# Designing a minibinder against a YbjN domain-containing protein

The target is a YbjN domain-containing protein from *Schlesneria paludicola*.

Target sequence: MSTFAARGVRFSYPDDWTLTQQQRDGVFSVHLQSPGTSFWLLTLLPDCPAVEDVLEAAISAYREEYREVDVYRQETPLAGLPTAACTLDFVCLDLVNSAVLKSVALPAFTAFVVFQGEGHEFETLQPQFTALMESLEYTLFDDELAEGVFRDDDGSVPDDAGDDASADDHQSRGDDA

Starting binder sequence: MKRKKLTEEELAKLFAFLLSDFSLQSLYNFQKRNKKSSKELEEVIERLKKRHEKYEDFFDKYFKED

Computed backbone of the complex, before any changes:
């Protein structure tokens, strides 16, 4: 198990996955590539676009590339829970591929996560994706159920996290990207 | 930050750029690991390369990679 920590984000990932990162004018992205077709992507958008706009922009990118994209949107958050999520199925090289897309509004940025792979590999790697999403933390919101928001498309969470950590400070302090 | 507020169209182009790049890496891994070579695989790879290059040029004009 390897650990990444930068830009106020921390997570753990499999040792045989390859990590690359990019930053372009404040937009930060981390890419984890499995040895196969599966990958995991995190993008931090500092202009805080609405979570629905991020999700729809990502869906549009998939539909531009693939003609047959089936989109299964999750229920949108209610009462100020700022998340949007969907699952995509599409065919590439006669193989069904699945992607999970999740967008979350945080105080300093909108976070966007994608993980994707072809059907058999995607199913086999679900424990690794789940562990990765459970390990994902942004230090500015330890006071929220951040694990639950990143862990799973149903919103299931361990209930022991962050019950009193206030969102007292907006952005990370000392983050001078 | 650098006041780089993306419009909805620019956001879609950003994701097209990122997703095409990472999909290419997955397809290269699939091709090499499985020793699979087919006309369909090469066509998908070539299409994604062109999409990535198209949007890379866009971002080179507006953003600088670190």

Every structure and binding outcome described here comes from computational prediction, not from measurement.

## The first helix and the loop leading into it

According to the prediction, the L14I variant binds the target worse than the baseline, which for now is the starting design. Leu14, in the binder's first helix, only grazes the target's Val27 and Leu45, yet with isoleucine the complex cannot be modelled with confidence. Such light contacts do not explain the decline. Isoleucine branches close to the backbone and may fit this helix less comfortably. Leu14 stays.

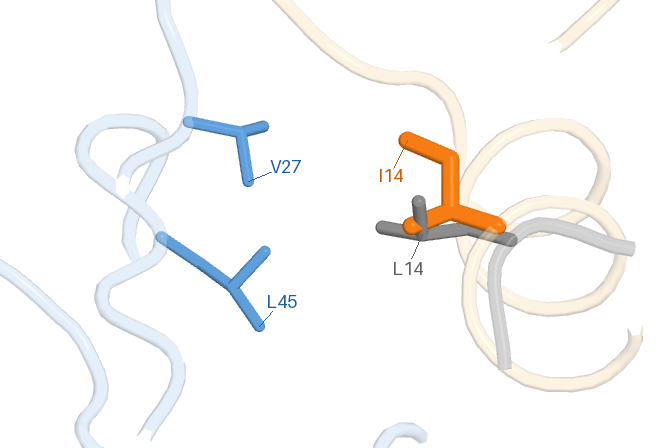
The L14I edit near target Val27 and Leu45, with the old side chain in gray, the new one in orange and target residues in blue. The close-ups each come from a single predicted structure, whose polar contacts are dashed; the discussion ignores those that don't recur across predictions.

Variant R3Y is predicted to be affinity-enhancing and becomes the baseline. Arg3, in the binder's N-terminal loop, has no lasting contact with the target, whereas Tyr3 rests against target Asp25, Gly26 and Pro46. A flat ring suits the surfaces that glycine and proline offer, so it plausibly anchors a loose end of the chain. Elsewhere, binder Arg33 gains a hydrogen bond to the backbone of target Pro35, while binder Phe30 loses touch with target Leu95.

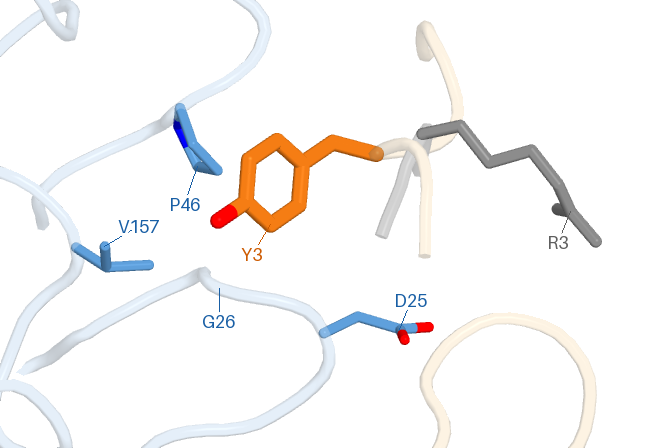
The R3Y edit with target Asp25, Gly26, Pro46 and Val157.

For binding to the target, L19D is predicted to be strongly detrimental and is discarded. Leu19, in the binder's first helix, lies against the rings of target Phe39 and Tyr62. With aspartate, no reliable binding arrangement emerges. The likely cost is twofold: the nonpolar contact disappears, and a charged group would have to give up its water to occupy the same place.

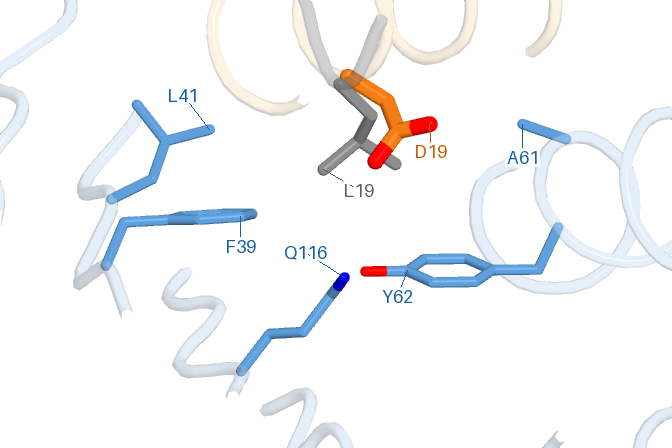
The L19D edit with target Phe39, Leu41, Ala61, Tyr62 and Gln116.

## The second helix and the target's glutamates

The R51K variant is predicted to bind about as well as the baseline, so Arg51 stays. This arginine in the binder's second helix forms salt bridges with target Glu64 and Glu65 and a hydrogen bond to the backbone of Ala61. Lysine keeps the Glu65 bridge and still touches Glu64, but gives up the other bonds. Binder Lys54 and Tyr55 also lose interactions with Glu64, while binder Leu18 gains contact with target Leu41. Retaining the positive charge may be enough here, even with a sparser network.

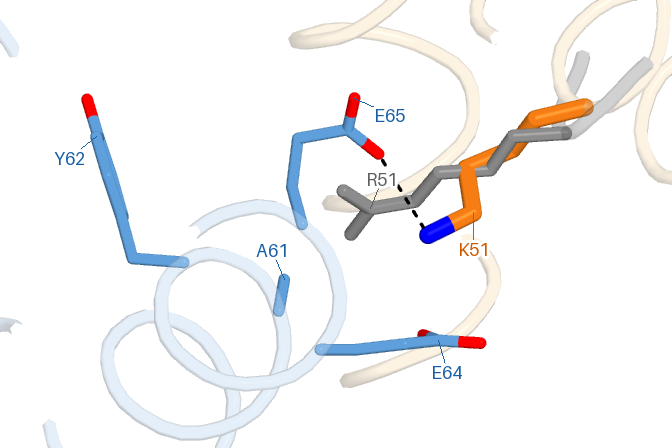
The R51K edit with target Ala61, Tyr62, Glu64 and Glu65.

## The face of the target's sheet

Variant F22G is classed as affinity-enhancing in the prediction and becomes the baseline. Phe22, in the binder's first helix, presses on target His31, Phe39 and Leu41, while Gly22 only skims His31, Gln33 and Phe39. Removing a ring and placing glycine in a helix would ordinarily both be costly, so look at the neighbours. Binder Leu18 now reaches target Ser29 and Leu41, and binder Leu19 reaches target Val114. The ring may have been propping the helix away from the sheet, and its removal may let the leucines settle in.

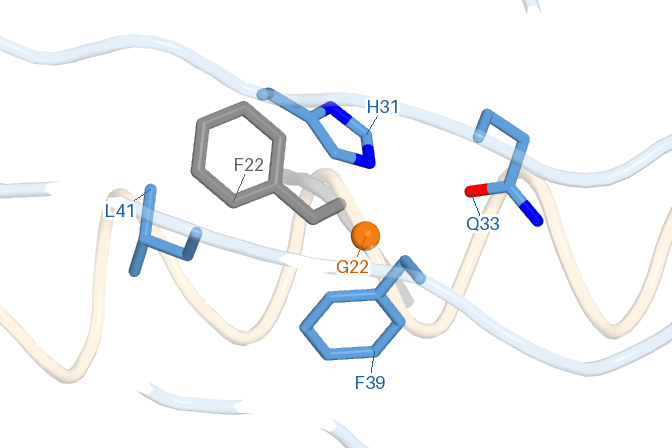
The F22G edit with target His31, Gln33, Phe39 and Leu41.

## Around target Gln22 and Arg24, and the binder's end loops

For binding to the target, F63L is predicted to be neutral and is not kept. Phe63, in the binder's C-terminal loop, lies across target Arg24, Asp25 and Val27. The smaller leucine retains only the Asp25 contact. Since the outcome hardly moves, the ring's wider reach seems to contribute little.

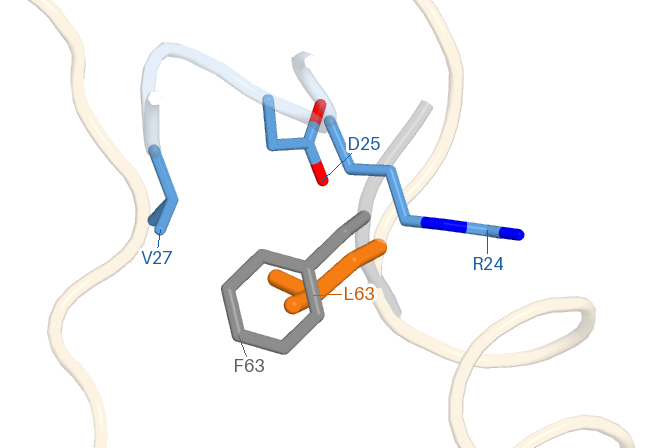
The F63L edit with target Arg24, Asp25 and Val27.

According to the prediction, the F17Y variant binds much as the baseline does, and Phe17 remains. In the binder's first helix, Phe17 just brushes target Gln22. Tyrosine sits more firmly against it and hydrogen-bonds to both Gln22 and Arg24. Meanwhile, binder Leu11, Lys64 and Glu65 lose interactions with target Val54, Asp25 and Arg24, respectively. These losses may offset the gain, and exposed hydrogen bonds are often worth little because water can supply them too.

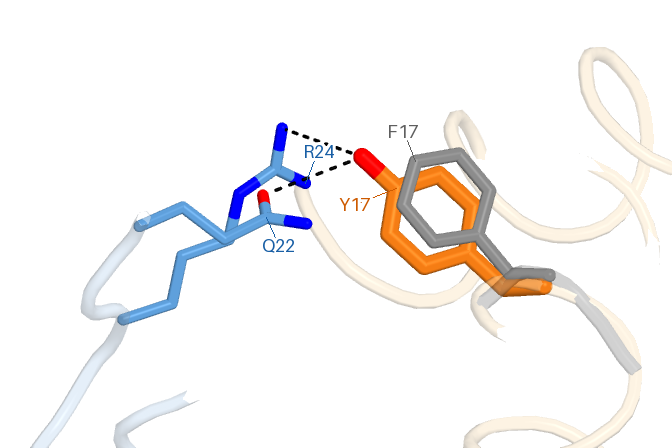
The F17Y edit with target Gln22 and Arg24.

Variant L6E is predicted to be affinity-lowering and is dropped. Leu6, in the binder's N-terminal loop, hydrogen-bonds through its backbone to target Asp47, whereas Glu6 holds no persistent contact. Binder Tyr3 also slips off target Pro46, and binder Phe59 off target Arg24. Glutamate has the same backbone atoms as leucine, so the effect is probably indirect: a negative charge near Asp47, or the loss of leucine's nonpolar bulk, may shift the loop.

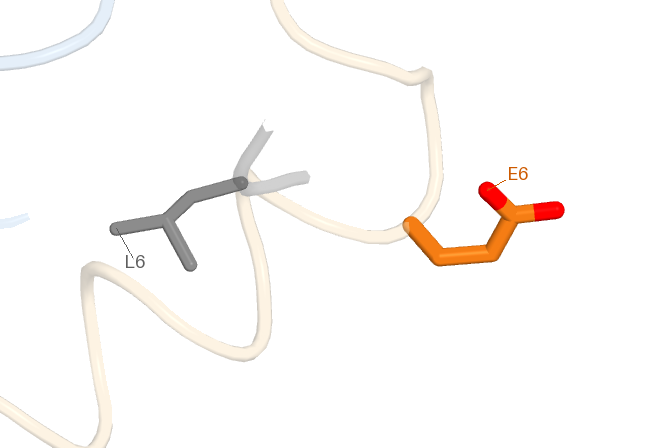
The L6E edit, with the old binder laid onto the new pose and no target residue close enough to be drawn.

For binding to the target, F17N is expected to be neutral, so the baseline is unchanged. Asparagine trades the faint contact with target Gln22 for a hydrogen bond to Arg24, and binder Glu56 gains a salt bridge to the same arginine. As with tyrosine, binder Lys64 and Glu65 lose their interactions with target Asp25 and Arg24. Large rings and a small amide fare alike at position 17, suggesting that the interface depends little on this side chain.

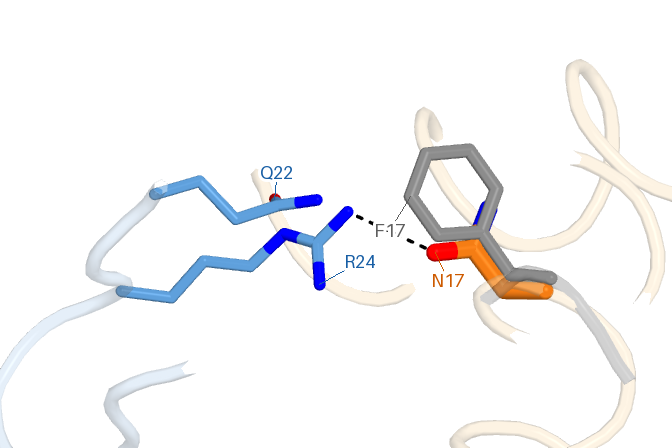
The F17N edit with target Gln22 and Arg24.

## The target loop from Ser34 to Thr37

The N29L variant is predicted to bind worse than the baseline and is set aside. Asn29, late in the binder's first helix, nestles against the target loop and hydrogen-bonds to the backbone of Ser34, Pro35 and Gly36. Leucine is similar in size, but its side chain cannot form these bonds, and it rests on target Gln33 instead. Binder Phe63 also loses contact with target Val27. Unlike the dispensable bonds at position 17, these appear to matter, perhaps because they fix the helix against the target's main chain.

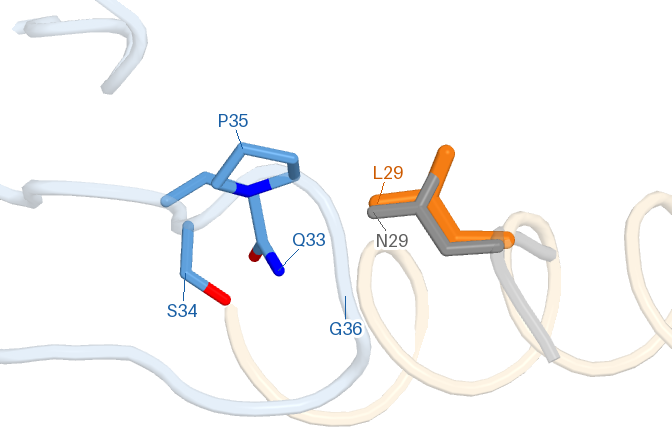
The N29L edit with target Gln33, Ser34, Pro35 and Gly36.

The variant combining K5Y, S26L and Y55K is predicted to be sharply affinity-lowering, and none of these edits is kept. In the baseline, Lys5 in the binder's N-terminal loop grazes target Asp47. Ser26 in the first helix hydrogen-bonds to target Gln33 and the backbone of Thr37, and Tyr55 in the second helix hydrogen-bonds to target Glu64. The variant yields no trustworthy model of the complex. Leucine at position 26 is a plausible culprit, since it adds bulk and removes a bonding hydroxyl, but the three effects cannot be separated.

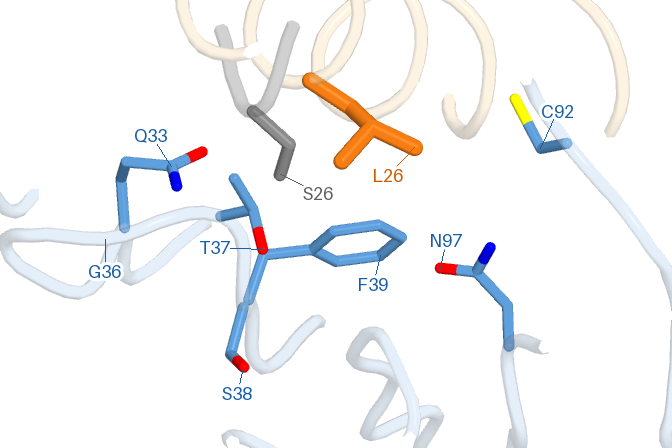
The S26L edit with target residues including Gln33, Gly36, Thr37 and Phe39.

## The edges of the interface

For binding to the target, the combination of E8K, R33L and F59Y is predicted to be beneficial, and all three edits enter the baseline. In the binder's first helix, Glu8 touches target Ala57 but sits near the like-charged Asp53. Lys8 turns that repulsion into a salt bridge. At the far end of the helix, Leu33 gives up arginine's salt bridge to target Glu121 and only brushes Pro35 and Gly36.

In the binder's second helix, Tyr59 keeps phenylalanine's contacts with target Gln22 and Arg24 and adds a hydrogen bond to Gln22. The backbone of binder Phe63 also gains a hydrogen bond to target Arg24. The charge reversal and the added hydroxyl both make chemical sense, but no edit is tested alone, so the credit belongs to the set.

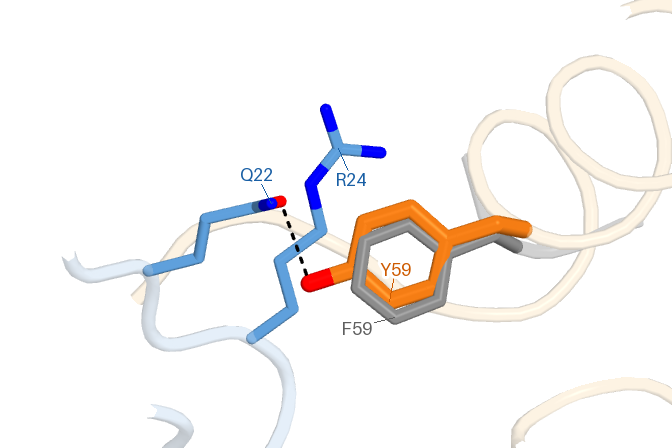
The F59Y edit with target Gln22 and Arg24.

## Binder position 18 over the sheet

According to the prediction, the L18F variant binds essentially like the baseline, so Leu18 stays. Leucine and phenylalanine at this first-helix position both lie against target Ser29 and Leu41, while the variant loses the bond between binder Phe63's backbone and target Arg24. There seems to be room for a ring, but it finds no new partner.

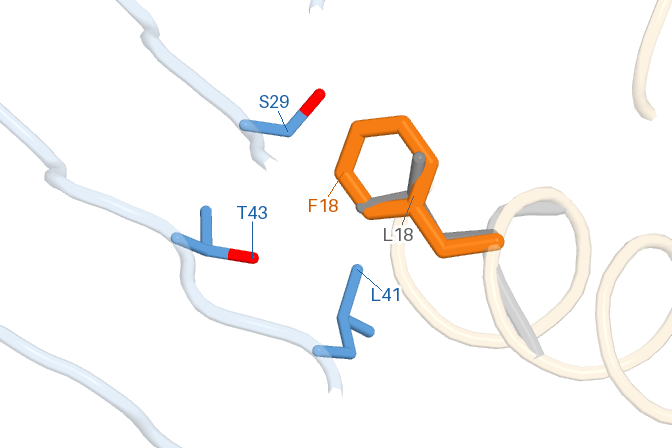
The L18F edit with target Ser29, Leu41 and Thr43.

The variant with F17Y, L18F and F30Y is predicted to be affinity-preserving and is not adopted. All three positions lie in the binder's first helix. This time Tyr17 merely skims target Gln22, as phenylalanine does, without the hydrogen bonds seen earlier. Phe18 keeps the contacts with target Ser29 and Leu41, and Tyr30 matches Phe30 against target Thr37 and Leu95. Unchanged partners fit the unchanged outcome.

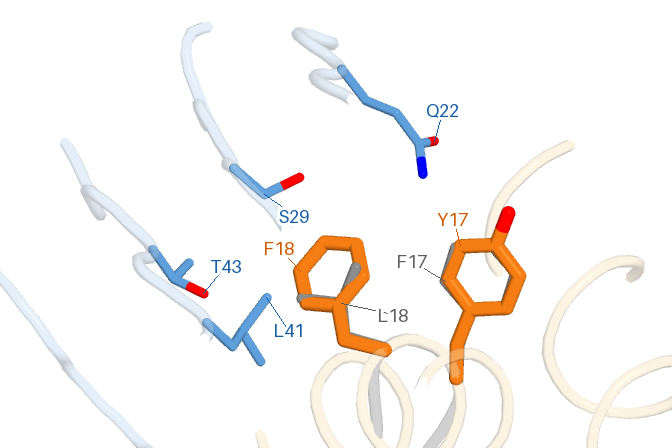
The L18F and F17Y edits with target Gln22, Ser29, Leu41 and Thr43.

For binding to the target, L18F with R47K and H52Y is computed to be neutral, leaving the baseline in place. Phe18 again meets target Ser29 and Leu41. In the binder's second helix, Lys47 loses arginine's salt bridge and scarcely reaches target Glu65, while neither histidine nor tyrosine at position 52 engages the target consistently. Binder Asp66 gains a backbone hydrogen bond with target Gln23, and binder Phe63 loses interactions with target Arg24 and Val27. The bridge from position 47 looks dispensable, though other changes could mask its loss.

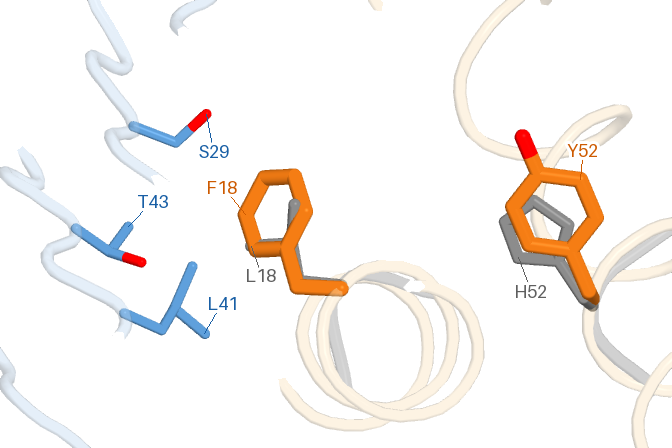
The L18F and H52Y edits with target Ser29, Leu41 and Thr43.

## What the target wants from a binder

The best design carries R3Y, E8K, F22G, R33L and F59Y. It is predicted to bind far better than the starting design, and its interface is modelled with confidence.

Final binder sequence: MKYKKLTKEELAKLFAFLLSDGSLQSLYNFQKLNKKSSKELEEVIERLKKRHEKYEDFYDKYFKED

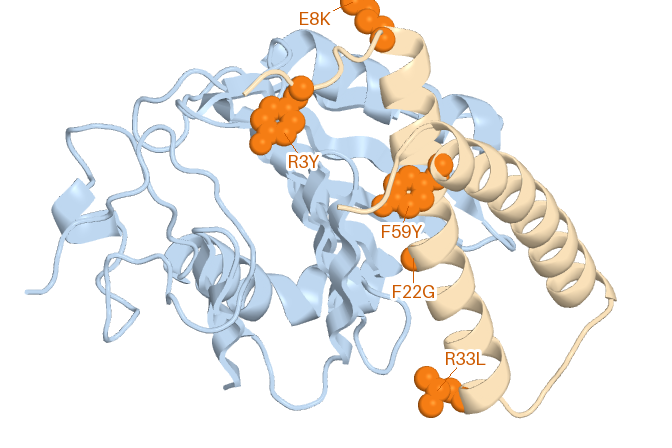
The whole final complex, with the target in pale blue, the binder in pale orange and the side chains that differ from the start as orange spheres.

The predictions favor a nonpolar face on the binder's first helix. Leu19 meets target Phe39, Tyr62 and Val114, and leucine or phenylalanine at position 18 covers target Ser29 and Leu41. Binder Leu11 and Phe15, never edited, extend this face toward target Val54. Glycine is preferred to phenylalanine at binder position 22, apparently because it leaves room for close packing.

Around that core, the models favor polar side chains that bond to the target's Ser34 to Thr37 backbone: Asn29 and, less certainly, Ser26. Tyr3 and Leu6 appear to secure the binder's N-terminal loop beside target Pro46 and Asp47. Arginine or lysine at binder position 51 suits target Glu64 and Glu65. Lys8 opposite target Asp53 and Tyr59 beside target Gln22 are supported only as part of a set with Leu33. Binder positions 17 and 63 tolerate the substitutions tried.

The predictions argue against an acidic residue at binder position 19 or 6, leucine in place of Asn29, isoleucine in place of Leu14, and the combination of K5Y, S26L and Y55K.